User: The target is sialate O-acetylesterase from Alistipes sp. AF48-12.

Target sequence: MHDVYGFKDIVRSSPLLDGVEYRDGAAVLTFRETADGLSSGDGKPLSGFSVAGEDRRFHPATATVNPDGVGVTVRSEAVPSPVAVRYGWANFTREANLVNSAGLPAAPFRTDEWPLPTDDDL

Starting binder: SHMLLMIGQIAEARAVEAGAEDFEEYELVNEVLDLLEEIVKRGIKVDEERLRSLHERLMHAFMSGDEERFDRVLEEIKEFLREVLAENAQ

Expert: The structures and binding effects discussed here, however plausible, are predictions rather than measurements.

User: Is complex formation favoured or disfavoured by L36A/E37L?

Expert: Strongly disfavoured, in the prediction. In the starting binder, Leu36 and Glu37 of helix 2 rest against target Phe7, and Glu37 also hydrogen-bonds to its backbone. Alanine is much shorter and leucine's side chain cannot make that bond, which may explain why the candidate has no reliable placement. The start remains the reference.

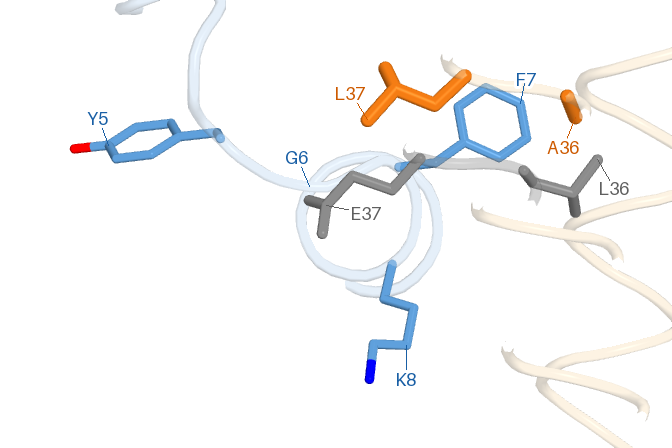
L36A/E37L near target Gly6, Phe7 and Lys8, with old side chains gray, new ones orange and target residues blue. Each close-up shows one of several predicted models, with close polar atoms joined by dashes; only those that persist from model to model count as bonds in the text.

User: Does A13P improve complementarity at the interface?

Expert: No, predicted binding worsens. Binder Ala13 only grazes target Leu16, and with proline the binding mode becomes uncertain. Proline lacks a backbone NH, so it probably distorts helix 1.

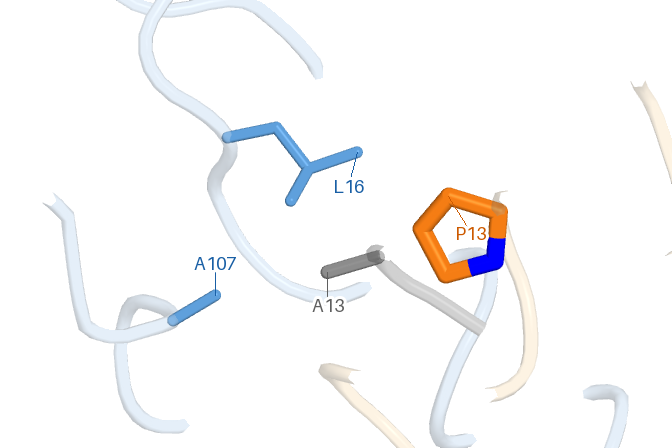
A13P near target Leu16 and Ala107.

User: Does L36M/L74M make a better or a worse binder?

Expert: A better one, as modelled, and it becomes the reference. Binder Met36 lies against target Phe7 as leucine did, perhaps fitting the ring more flexibly. Position 74, in helix 4, has no lasting target contact either way. Binder Leu4 also reaches Phe7, while binder Glu12 and Asn30 release target Arg12, with Asn30 bonding to target Lys8 instead. Neither swap can be credited alone.

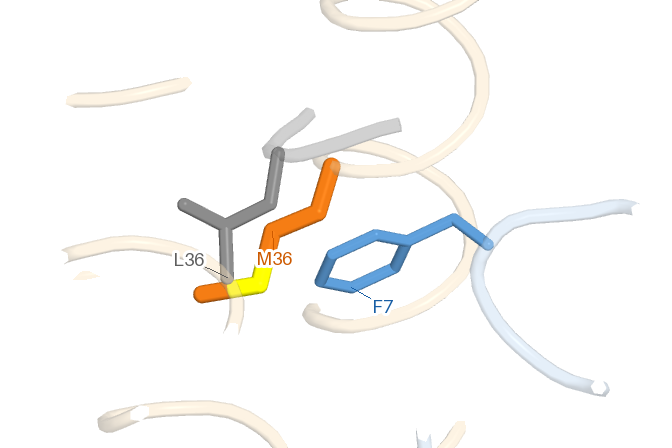
L36M beside target Phe7.

User: Is binding diminished in the E12Y variant?

Expert: No, it is predicted to be enhanced. In helix 1, Glu12 touches target Val11 and Leu16 but has already lost its salt bridge. Tyrosine keeps those contacts and adds target Arg12, so a broad ring seems to suit this partly nonpolar surface. Binder Ile10 also meets target Pro108. This is the new reference.

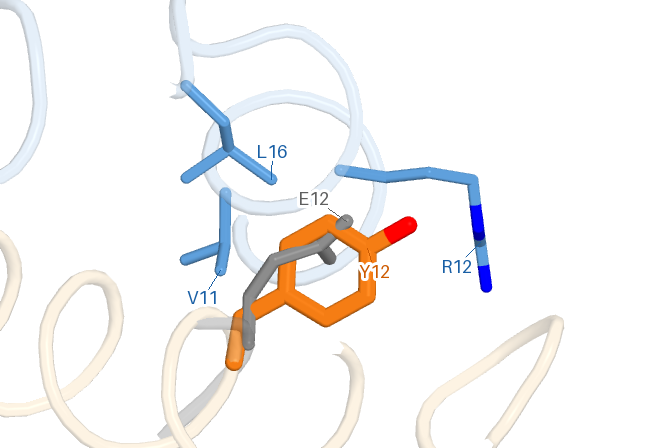
E12Y with target Val11, Arg12 and Leu16.

User: Suppose M59H were present. Would the binder be poorer?

Expert: No, it is expected to be about as good. Like methionine, histidine at this helix 3 position sits against target Trp89 and Pro108, and it adds a hydrogen bond to the target's Gly88 backbone. The cost of shielding a polar ring from water may offset that bond. The reference stands.

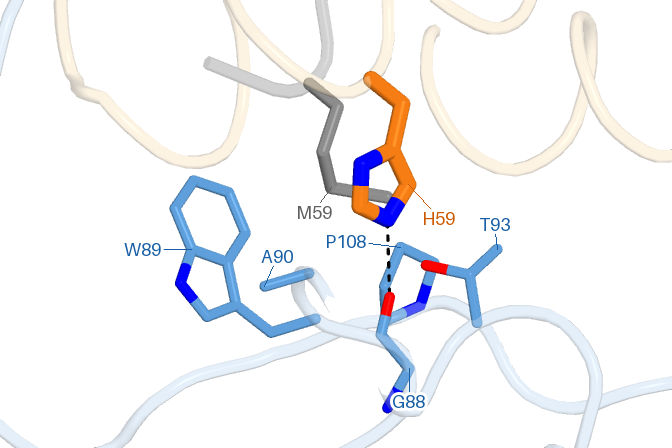
M59H with target Gly88, Trp89 and Pro108.

User: Is complex formation favoured or disfavoured by Q9K/M59I?

Expert: Neither; the prediction hardly moves. In helix 1, Gln9 hydrogen-bonds to target Ser14 and the Pro105 backbone. Lysine gives up those bonds but extends its packing to target Ala106 and Ala107. Binder Ile59 keeps target Trp89 and trades Pro108 for Thr93. Gains and losses may cancel, and neither swap is kept.

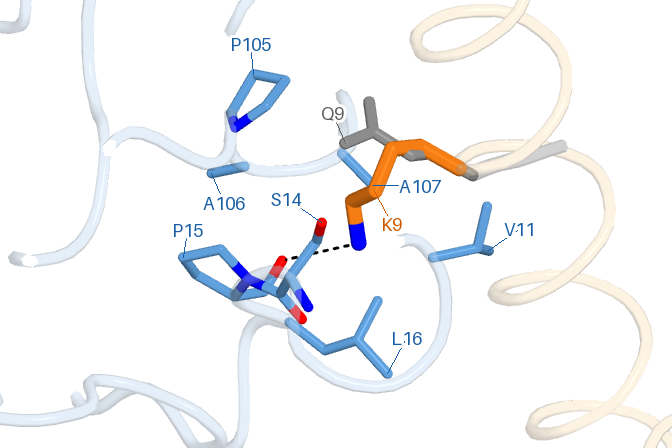
Q9K with target Ser14, Pro105, Ala106 and Ala107.

User: Does Q9I/N30D improve the fit to the target?

Expert: Yes, computed binding improves, and both swaps enter the reference. Binder Ile9 nestles against target Ser14, Pro105 and Ala107, suggesting that packing can replace glutamine's hydrogen bonds. In helix 2, Asp30 turns asparagine's hydrogen bond with target Lys8 into a salt bridge. Either swap, or both, could be responsible.

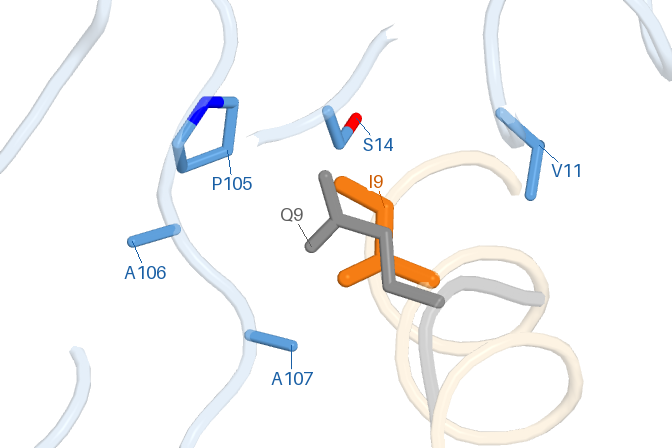
Q9I with target Ser14, Pro105 and Ala107.

User: Would E25L/M59H give a better or a worse binder?

Expert: A predicted better one, which becomes the reference. Binder His59 again bonds to the target's Gly88 backbone and retains methionine's contact with Pro108. Position 25, in helix 2, makes no persistent target contact as glutamate or leucine, though binder Leu33 gains target Val11 and binder Leu4 regains Phe7, lost in the previous step. M59H alone was neutral earlier, so E25L or the changed background may matter; the contacts don't settle it.

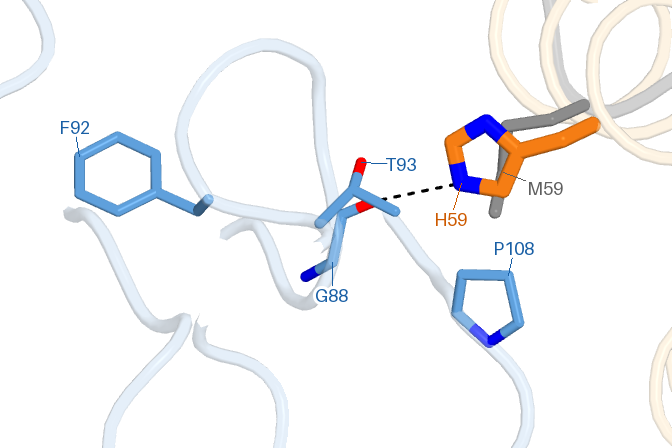
M59H with target Gly88, Thr93 and Pro108.

User: Does H60Y diminish binding?

Expert: No, modelled binding is undiminished, but no better. His60, in helix 3, has no stable target contact in the reference, whereas tyrosine leans on target Trp89. That contact may be too peripheral to matter, and the swap is left out.

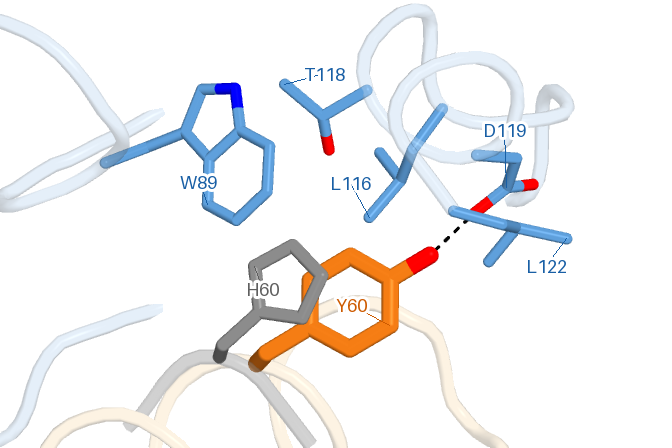
H60Y near target Trp89, Leu116 and Leu122.

User: Suppose the binder carried L4F/L33Q. Would it be poorer?

Expert: Yes, far poorer in the prediction. In helix 1, Phe4 touches target Phe7 as leucine did. In helix 2, Gln33 keeps target Lys8 but loses Val11, and binder Val40 comes away from Phe7. A polar amide may suit Leu33's hydrophobic niche badly, though the bulkier Phe4 could also contribute. The reference holds.

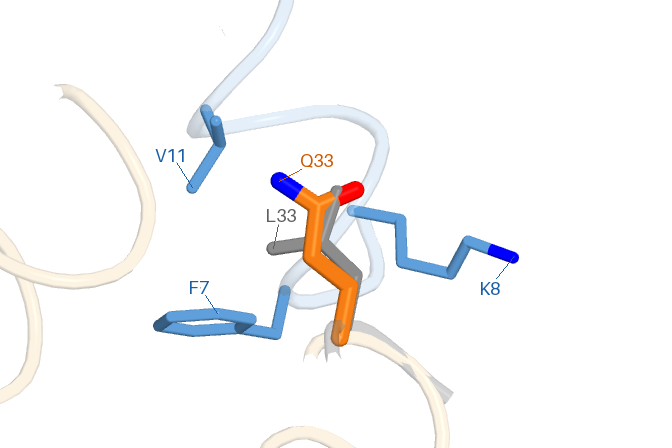
L33Q with target Phe7, Lys8 and Val11.

User: Is complex formation favoured or disfavoured by L4N/H60L?

Expert: Heavily disfavoured, by prediction. Binder Asn4 loses leucine's contact with target Phe7, while Leu60 merely brushes target Leu122 where histidine had no regular partner. The binder shifts, taking its Leu5 and Met6 off target Pro105 and its Ile9 off Ser14. Losing a hydrophobic anchor at position 4 is a plausible cause, but it isn't isolated.

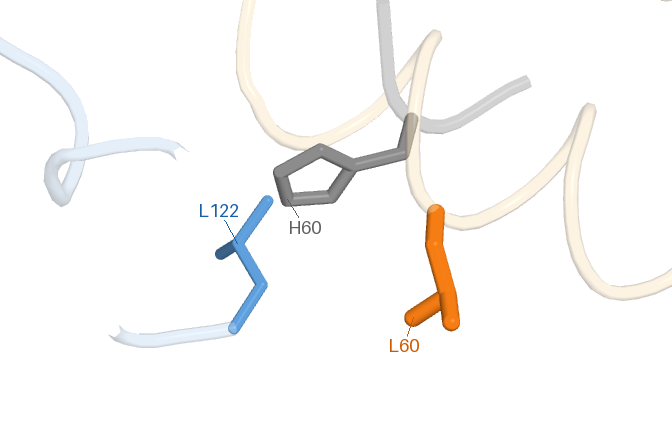
H60L near target Leu122.

User: Does M36K/E37K improve complementarity?

Expert: No, predicted binding worsens sharply. Binder Lys36 scarcely reaches target Phe7, which methionine covered. Lys37 loses glutamate's packing on target Gly6, Phe7 and Lys8, and its bonds to the Phe7 and Lys8 backbone. Lysine cannot accept hydrogen bonds as glutamate does, and target Lys8 probably repels the added positive charge.

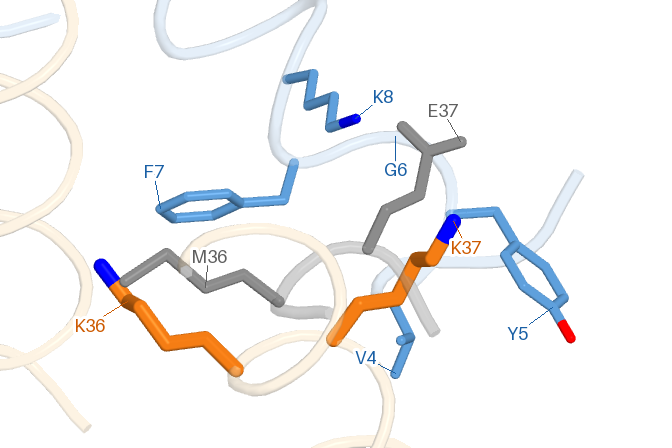
M36K/E37K near target Gly6, Phe7 and Lys8.

User: Is G8I/D34Y a better or a worse binder?

Expert: A much worse one, as computed. In helix 1, Ile8 presses on target Val11, which glycine only skimmed, but binder Leu33 loses that same valine. In helix 2, Tyr34 forfeits aspartate's salt bridge to target Lys8 and finds no lasting replacement. Crowding, the lost charge pair or both may be responsible.

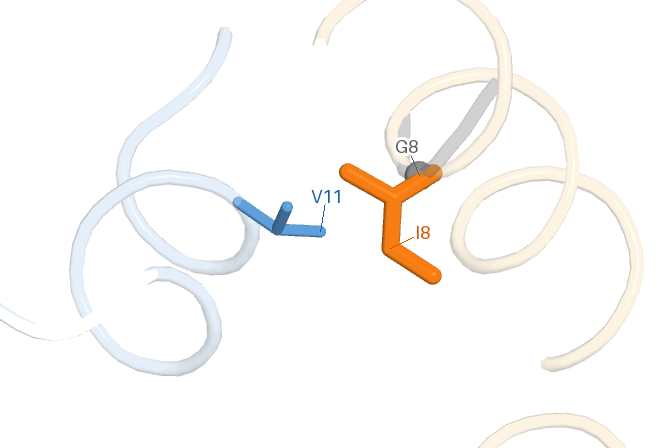
G8I beside target Val11.

User: Is binding diminished in the I9L/Y12R variant?

Expert: Yes, the model has it diminished. Binder Leu9 keeps target Pro105 but exchanges Ser14 and Ala107 for Val11. The binder's new Arg12 still touches target Val11 and Arg12, bonding to the latter's backbone, but loses tyrosine's contact with Leu16. Poorer shape matching and neighbouring positive charges could each count against it.

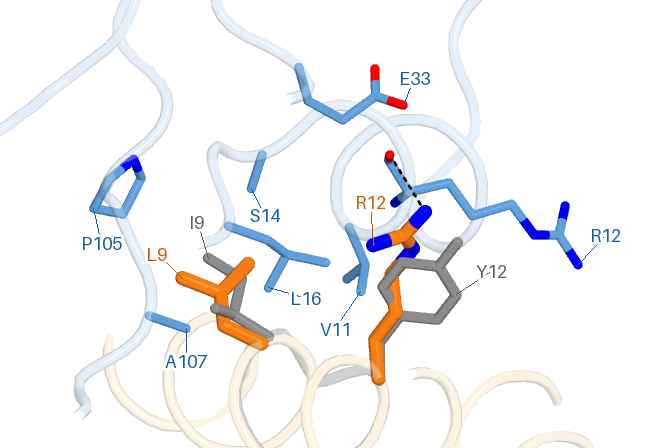
I9L/Y12R with target Val11, Arg12, Ser14, Leu16 and Pro105.

User: Suppose S64Q were present. Would that make a poorer binder?

Expert: Yes, a poorer one is predicted. Ser64, in helix 3, lightly touches target Trp89, Arg110 and Leu116; glutamine is just as tenuous against Leu116, Pro117 and Thr118. These faint contacts don't explain the decline.

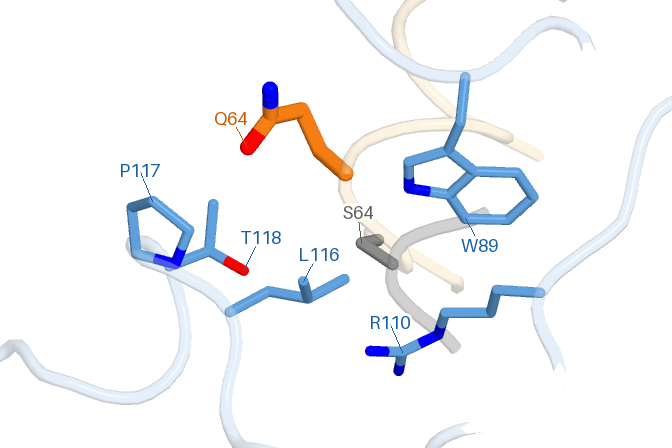
S64Q near target Trp89, Arg110, Leu116, Pro117 and Thr118.

User: Is complex formation favoured or disfavoured by D30N/L33Q?

Expert: Greatly disfavoured, according to the prediction. Binder Asn30 reduces the salt bridge with target Lys8 to a hydrogen bond, and Gln33 again loses target Val11. Both candidates containing L33Q fare badly, which casts suspicion on it, although it never appears alone.

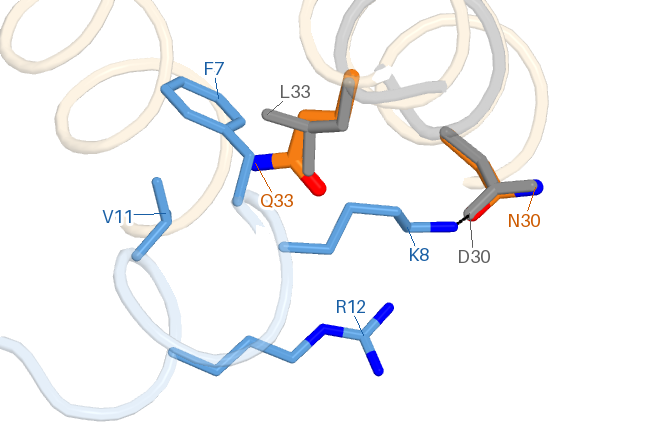
D30N/L33Q with target Phe7, Lys8, Val11 and Arg12.

User: Which design is best overall?

Expert: The reference carrying Q9I/E12Y/E25L/N30D/L36M/M59H/L74M. It is predicted to bind far better than the start, with a confidently modelled interface.

Final binder: SHMLLMIGIIAYARAVEAGAEDFELYELVDEVLDLMEEIVKRGIKVDEERLRSLHERLHHAFMSGDEERFDRVMEEIKEFLREVLAENAQ

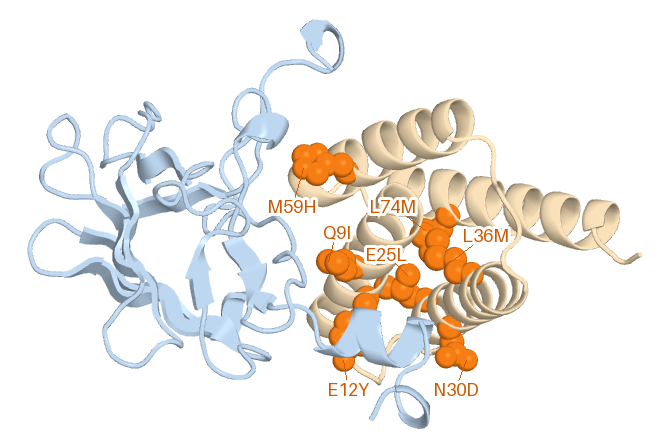
The whole final complex, with the target pale blue, the binder pale orange and side chains that differ from the start as orange spheres.

User: What does this target want from a binder?

Expert: The predictions favour hydrophobic cover for target Phe7, from binder Leu4, Met36 and Val40, with Glu37 accepting hydrogen bonds from the adjacent target backbone. Target Lys8 suits acidic partners at binder positions 30 and 34, with Leu33 bridging it and Val11.

On helix 1, they favour isoleucine at 9 against target Ser14, Pro105 and Ala107, and tyrosine at 12 across target Val11, Arg12 and Leu16. Binder Ile10, Phe62 and Met63 supply nonpolar packing around target Pro108, joined by His59, although position 59 seems tolerant.

They argue against proline at 13 and glutamine at 64. With less certainty, since these swaps come in pairs, they also discourage polar residues at 4 and 33, bulk at 8, arginine at 12, alanine or lysine at 36, and removing the negative charge at 30, 34 or 37.